# A helical minibinder against a bacterial UPF0102 protein

The surface covered by this binder is a patch of β-strands with neighboring loops and the edge of a helix, where hydrophobic side chains lie beside charged ones. It belongs to the bacterial UPF0102 protein ACD_51C00075G0001. The binder has 69 residues and initially meets the target through its first helix.

Target sequence: MTNQGENMARDFLLSKGYEILAMNFRAGQMGEVDIVCRDGDEVVFVEVKMRSGNDFGEPEEAVGLRKLAKIRRVAEIYLSQNRLEKSLWRIDVIAIKNNEIEHITID

Starting binder sequence: HRLSRRERSREEERRRVRLRGLLRLLQIELEDLQEAKARAANNSKDVAEYEEEIAEYKEAIAQVKEALQ

A model of the two together, with the target as the first chain:
């Protein structure tokens, strides 16, 4: 993932009134989530997907069911580490193609 | 004790939002796979691998669409 795509996604989320809590949170070997943010009372785990374009040589890993399960596990670790286990939370995907953003709520 | 009509409607709305989000994501991934397959047309091994994955995504999409009926 390029810093440009993550910066675009961060700026988009900020423009919608979200609060950024973390960028590129890594849970050791369990995985990574691109952005952690808050939408009101809800903690949101965001995966940024740059769709095929000139900025990549090879496509990134697909955001499929296996990837979503990994993100869910990383989310649970983040919530535990930050004492947010009782918080409402969800997973979103921000897909970017040709500078157009699509914000998709998954869970 | 049964959920109220408002509670049941809210639960169904959340389920449908989740399924529509999953559907859109699967459609995006399928589109990207089809484009990748087109770019790899000169390599028959790569094309076969893409075709297998494409079939899996099409089946998943069909299942989600059925759940949304």
């Amino acid at each position: 993932m390029t810093n440009q795509g993550e910066n675009m996604a961060r700026d988009f989320l900020l423009s919608k009134g979200y609060e950024i809590l973390a960028m590129n949170f890594r849970a050791g070997q369990m995985g990574e989530v691109d952005i952690v943010c808050r939408d009101g009372d809800e903690v949101v785990f965001v995966e940024v997907k740059m769709r095929s374009g000139n900025d990549f040589g090879e496509p990134e890993e697909a955001v499929g069911l296996r990837k979503l399960a990994k993100i869910r596990r990383v989310a649970e670790i983040y919530l535990s580490q930050n004492r947010l286990e009782k918080s409402l939370w969800r997973i979103d995907v921000i897909a970017i193609k040709n500078n157009e953003i699509e914000h998709i709520t998954i869970d | 004790h049964r959920l109220s009509r408002r509670e049941r409607s809210r639960e169904e709305e959340r389920r449908r939002v989740r399924l529509r989000g999953l559907l859109r994501l699967l459609q995006i991934e399928l589109e990207d796979l089809q484009e990748a397959k087109a770019r790899a047309a000169n390599n028959s091994k790569d094309v076969a691998e893409y075709e297998e994955e494409i079939a899996e995504y099409k089946e998943a999409i069909a299942q989600v669409k059925e759940a949304l009926q």

All structures here are models, and every statement about binding is a prediction drawn from them, not a measurement. Each mutant is built on the best design so far, called the parent, and compared with it. Substitutions always refer to the binder.

## The middle of the first helix

The first mutant combines Leu25Ile and Glu31Ser. Leu25 rests against the target's Val63, Leu68, Val93 and Ile106, while Glu31 forms a salt bridge with target Arg51. Computationally, this mutant compares unfavorably with the parent, and no reliable binding arrangement emerges. Isoleucine branches closer to the backbone and serine has no charge, so either packing or charge pairing could be at fault.

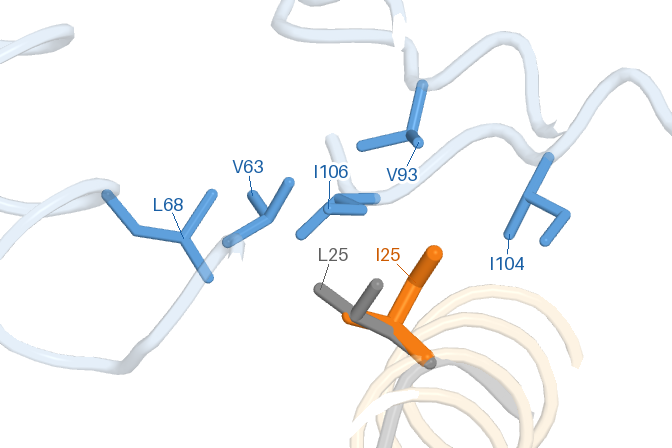
Leu25Ile near target Val63, Leu68, Val93 and Ile106, with the old side chain gray, the new one orange and target residues blue. Throughout, dashed lines are the polar contacts of just the one model drawn; the text follows the consensus of the predictions, so the two can differ.

Glu29Asp and Glu31Asp shorten the binder's acidic side chains. Glu29 pairs with target Lys49, lies against Ala62 and Val63, and hydrogen-bonds to the Val63 backbone; Glu31 pairs with target Arg51. The predicted affinity comes out behind the parent's, and the binder's placement is uncertain. Since charge is preserved, reach or aspartate's lower helix propensity may matter.

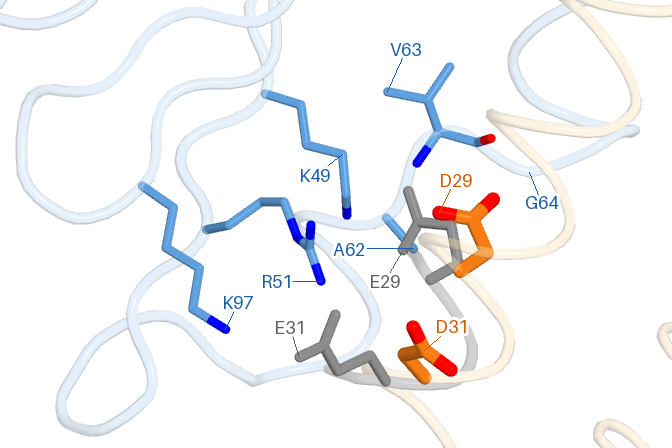
Glu29Asp and Glu31Asp with target Lys49, Arg51, Ala62 and Val63.

Next come Arg18Met and Ile28Val. Arg18 lies against the target's Ile106 and Asp107, and Ile28 against its Lys49 and Arg51. On this prediction, the pair would weaken binding. With no dependable model of the complex, we cannot separate the loss of charge at 18 from the loss of bulk at 28.

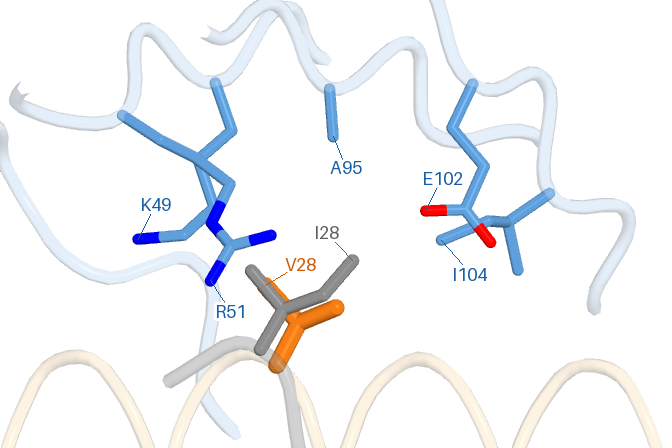
Ile28Val among target Lys49, Arg51, Ala95 and Ile104.

In Gly21Asn with Arg24Gln, the original glycine only grazes target residues Ile104 to Ile106. Arg24 contacts target Ile104 and pairs with Glu102, though it also sits near the like-charged Arg51. The predicted effect on binding is unfavorable, again without a trustworthy placement. Asparagine may crowd the target's strand, and glutamine cannot form a salt bridge.

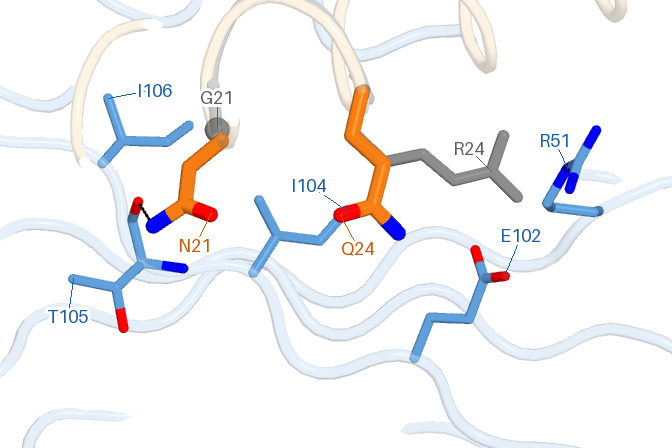
Arg24Gln and Gly21Asn beside target Arg51, Glu102 and Ile104 to Ile106.

Leu25Trp alone enlarges the residue facing the target's Val63, Leu68, Val93 and Ile106. In the computation, this mutant binds comparably to the parent, which is retained. The binder shifts, and tryptophan keeps only target Val93 and Ile106. Binder Arg18 gains a salt bridge to target Glu42 and contact with Thr105, while binder Glu29 loses target Ala62 and the Val63 backbone bond. These gains and losses appear to cancel.

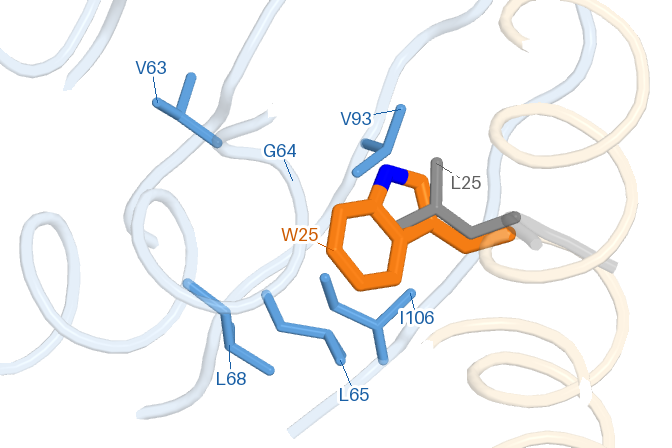
Leu25Trp facing target Val63, Leu68, Val93 and Ile106.

## Along the target's C-terminal strand

Leu22Phe replaces a leucine that leans on target Leu65. Its predicted affinity comes out ahead, and it becomes the parent. The ring only brushes the target's Leu68, Thr105 and Ile106. Meanwhile, binder Glu29 gives up its salt bridge to target Lys49 and gains a hydrogen bond to the Gly64 backbone. A small resettling of the helix may help, but the contacts offer no clear explanation.

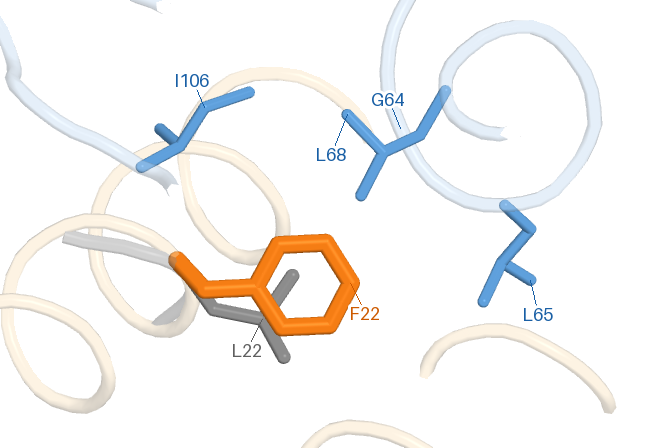
Leu22Phe near target Gly64, Leu65, Leu68 and Ile106.

Phe22Arg replaces that lightly touching ring, and Arg10Ala changes a residue with no consistent target contact. Together they are predicted to strengthen binding, and both are carried forward. Arg22 lies against target Ile106, hydrogen-bonds to its backbone and pairs with Asp107, although binder Arg24 loses its packing against target Glu102. Arginine suits this site chemically, with an aliphatic stem for the isoleucine and a charged tip for the aspartate. Ala10 still makes no steady contact, but its contribution is not tested separately.

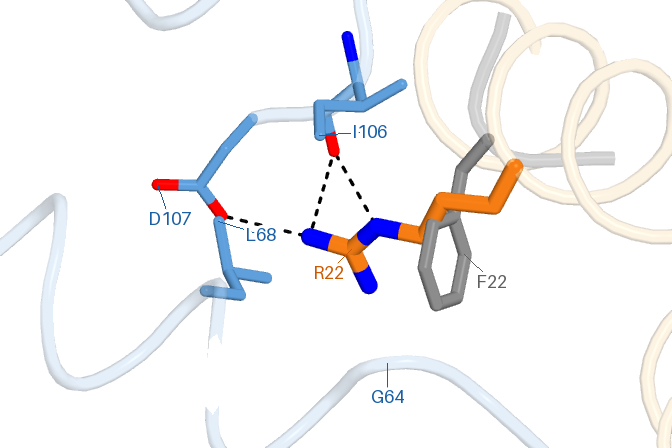
Phe22Arg beside target Leu68, Ile106 and Asp107.

Val17Ala, Arg18Gly and Asp32Tyr arrive together. Val17 skims target Thr105, Arg18 rests on target Ile106 and Asp107, and Asp32 pairs with target Arg51. The predicted effect is strongly unfavorable, and the complex cannot be modeled with confidence. Glycine removes packing and tends to destabilize helices, while tyrosine removes a complementary charge; either could contribute.

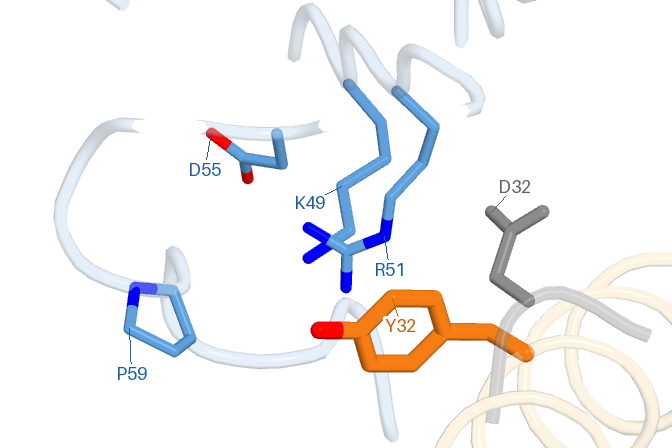
Asp32Tyr near target Lys49, Arg51, Asp55 and Pro59.

## Between the target's sheet and its loop

The next mutant carries Leu25Tyr, Glu29Asp and, in the second helix, Glu53Phe. In the parent, Leu25 contacts target Val93 and Ile106, Glu29 pairs with target Lys49, and Glu53 scarcely reaches target Pro59. Computationally, it binds less well than the parent. Yet Tyr25 adds target Gly64 and Leu68, Asp29 keeps the salt bridge and bonds to the Gly64 backbone, and Phe53 covers target Pro59, Glu60 and Val63. Binder Arg22, however, loses its hold on target Ile106 and Asp107. New contacts at the loop seem not to repay that loss.

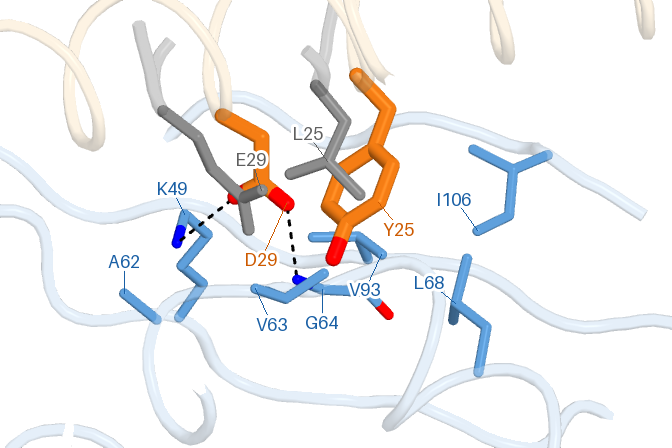
Leu25Tyr and Glu29Asp with target Lys49, Gly64, Leu68, Val93 and Ile106.

Gly21Arg and Ile28Ala change a glycine lying close to target Ile104 to Ile106 and an isoleucine resting on target Arg51. Predicted affinity falls far behind the parent's, with no convincing placement. Arginine may not fit where glycine sat, and alanine offers much less surface for packing.

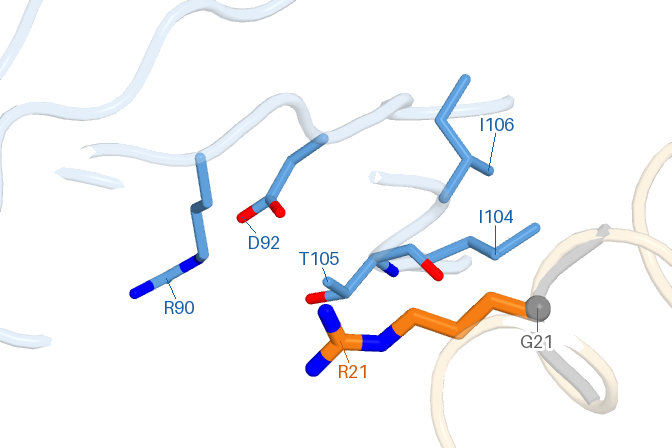
Gly21Arg, overlaid on the parent's pose, near target Arg90, Asp92 and Ile104 to Ile106.

Arg22Leu is combined with Arg39Lys and Lys45Asp. Arg22 engages target Ile106 and Asp107, Arg39 hydrogen-bonds to the backbone of target Gly53, and Lys45 has no regular partner on the target. On this prediction, binding would be much weaker. Leu22 merely grazes target Leu65, Leu68 and Ile106, Lys39 only brushes target Ser52, and Asp45 stays unengaged. The lost polar contacts of the arginines are the likeliest cause.

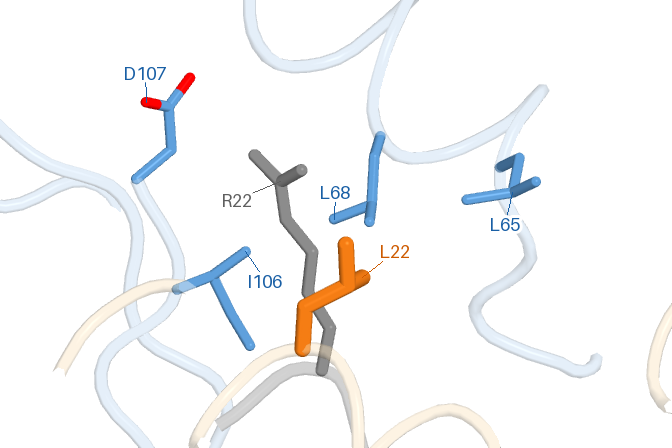
Arg22Leu near target Leu65, Leu68, Ile106 and Asp107.

Now consider Val17Ile, Arg18Val and Leu26Tyr. Val17 lightly touches target Thr105, Arg18 lies on target Ile106 and Asp107, and Leu26 makes no lasting target contact. The predicted effect is favorable, and all three pass into the new parent. Ile17 and Val18 keep their predecessors' contacts, while Tyr26 reaches target Gly64 and Leu65. Binder Arg14 now pairs with target Glu42, binder Tyr57 bonds to the target's Leu65 backbone, and binder Ile28 regains target Lys49, though binder Glu35 loses its salt bridge to target Lys97. Broader coverage of both loop and sheet plausibly explains the gain, which cannot be assigned to one substitution.

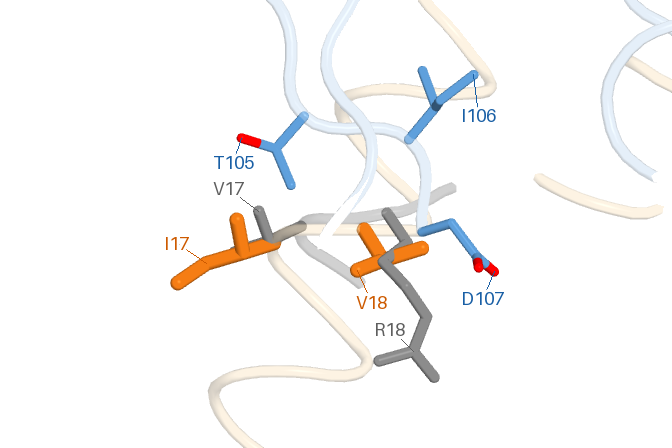
Arg18Val and Val17Ile along target Thr105, Ile106 and Asp107.

Ala60Gly removes a methyl group in the second helix that touches target Leu65. Computationally, the mutant binds about as well as the parent, which stays in place. Glycine makes no steady contact, suggesting that this peripheral packing is worth little.

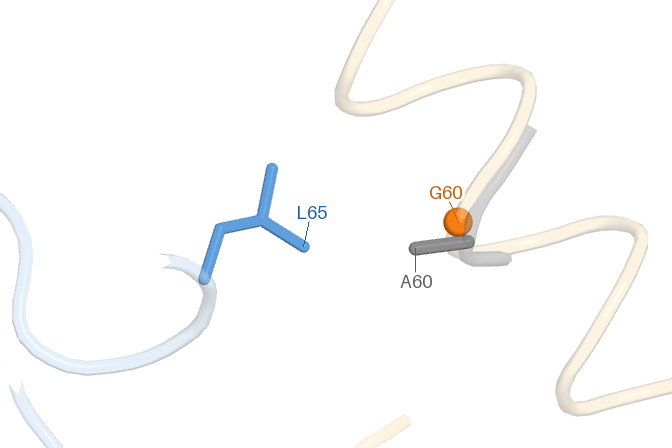
Ala60Gly beside target Leu65.

## Around the target's Lys49

Glu29Lys reverses the charge of a residue that lies against target Lys49 and Val63 and hydrogen-bonds to the Gly64 backbone. Its predicted affinity comes out far behind the parent's. Lys29 loses those contacts and places a positive charge near target Lys49. Binder Tyr26 also leaves the target's loop and binder Ile28 loses target Lys49, although binder Glu35 regains target Lys97. As a lone substitution, this is good evidence that position 29 matters, probably through both charge and hydrogen bonding.

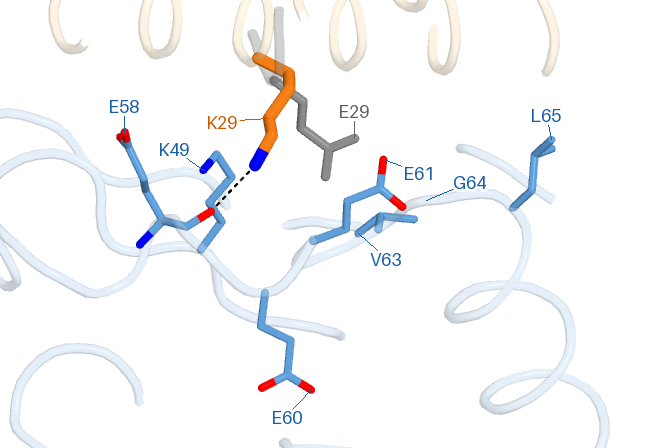
Glu29Lys near target Lys49, Glu61, Val63 and Gly64.

Arg22Leu and Glu29Asp are next paired. Arg22 holds target Ile106 and Asp107 despite the nearby positive Arg72, and Glu29 spans target Lys49, Val63 and Gly64. The pair is predicted to weaken binding. Leu22 keeps only its packing on target Ile106. Asp29 pairs with target Lys49 and touches Ala62, but lacks the Gly64 backbone bond. Each position gives up polar contacts, so the cost may be shared.

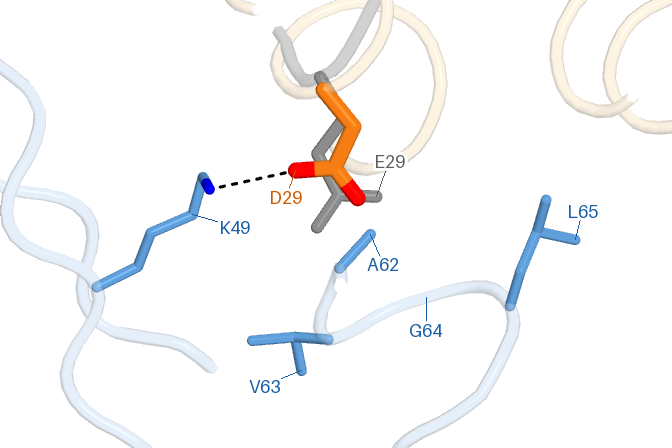
Glu29Asp with target Lys49, Ala62, Val63 and Gly64.

Arg14Val, Ile28Trp and Glu29Leu all introduce hydrophobic side chains. Arg14 pairs with target Glu42 and bonds to the backbones of Trp89 and Asp107. Ile28 rests on target Lys49 and Arg51, and Glu29 links target Lys49 to the loop. The predicted effect is strongly unfavorable. Val14 loses steady contact, Trp28 meets target Lys49 and Ala95, and Leu29 touches only target Ala62. Binder Tyr57 also loses its bond to the target's Leu65 backbone. Nonpolar surface appears a poor replacement for these hydrogen bonds and charges.

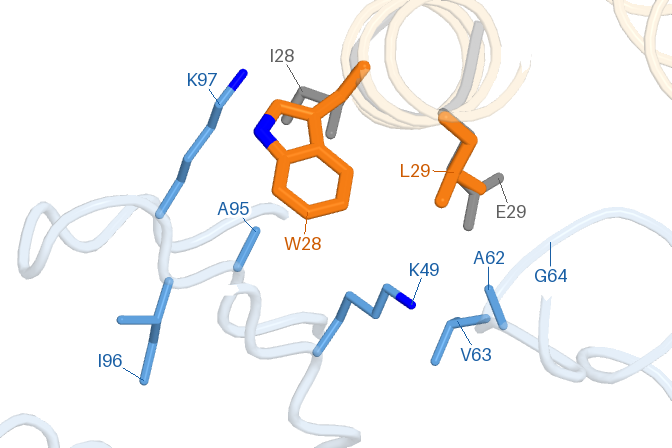
Ile28Trp and Glu29Leu near target Lys49, Ala62, Gly64 and Ala95.

Gly21Ala, Ile28Arg and Arg39Val alter the glycine beside the target's C-terminal strand, the isoleucine on target Lys49 and Arg51, and an arginine that just reaches target Phe56. Computationally, this mutant binds far less well than the parent, and its placement is unresolved. Arg28 would face positive charges, and even alanine might crowd position 21, but neither idea is tested alone.

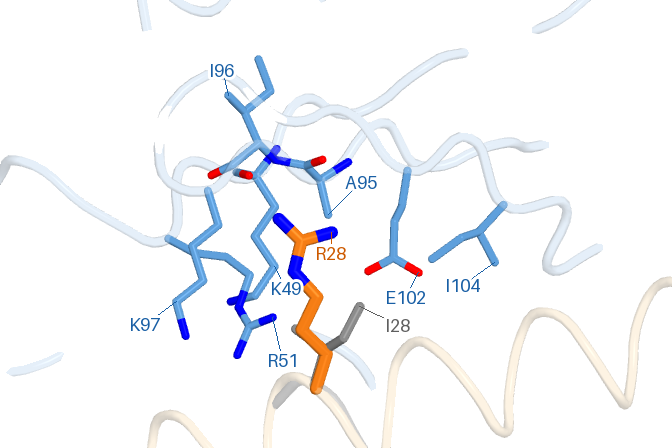
Ile28Arg, overlaid on the parent's pose, among target Lys49, Arg51, Ala95 and Glu102.

## The interface as a whole

The best design is the parent established by Val17Ile, Arg18Val and Leu26Tyr, which also carries Arg10Ala and, by way of phenylalanine, Leu22Arg. It is predicted to bind far better than the starting design, with a confidently modeled interface.

Final binder sequence: HRLSRRERSAEEERRRIVLRGRLRLYQIELEDLQEAKARAANNSKDVAEYEEEIAEYKEAIAQVKEALQ

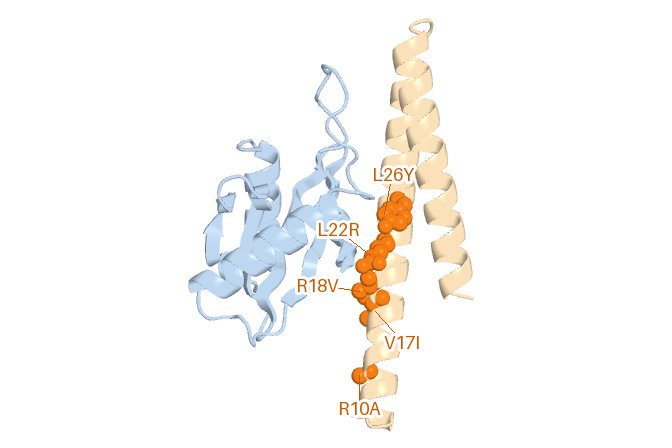
The final complex, with the target pale blue, the binder pale orange and side chains that differ from the start shown as orange spheres.

The predictions favor a hydrophobic center bordered by matched charges. Binder Leu25 covers target Val93 and Ile106, where tryptophan is tolerated without benefit, and binder Val18 lies on target Ile106 and Asp107. Long, positive side chains suit the acidic sites: binder Arg14 pairs with target Glu42, Arg22 with target Asp107, and Arg24 with target Glu102. The target's Lys49 and Arg51 favor acids at binder positions 29, 31 and 32, with isoleucine at 28 packing alongside. At the target's loop, binder Tyr26 and Tyr57 cover Leu65, Glu29 bonds to the target's Gly64 backbone, and binder Glu56 pairs with target Arg66.

The clearest thing to avoid is a positive charge at binder position 29. The predictions also lean against replacing the binder's Gly21 or Ile28, shortening Glu29, or giving up the polar contacts of Arg14 and Arg22, although that evidence comes from combined substitutions. Overall, they favor a binder that covers the target's loop while keeping its hold on the C-terminal strand.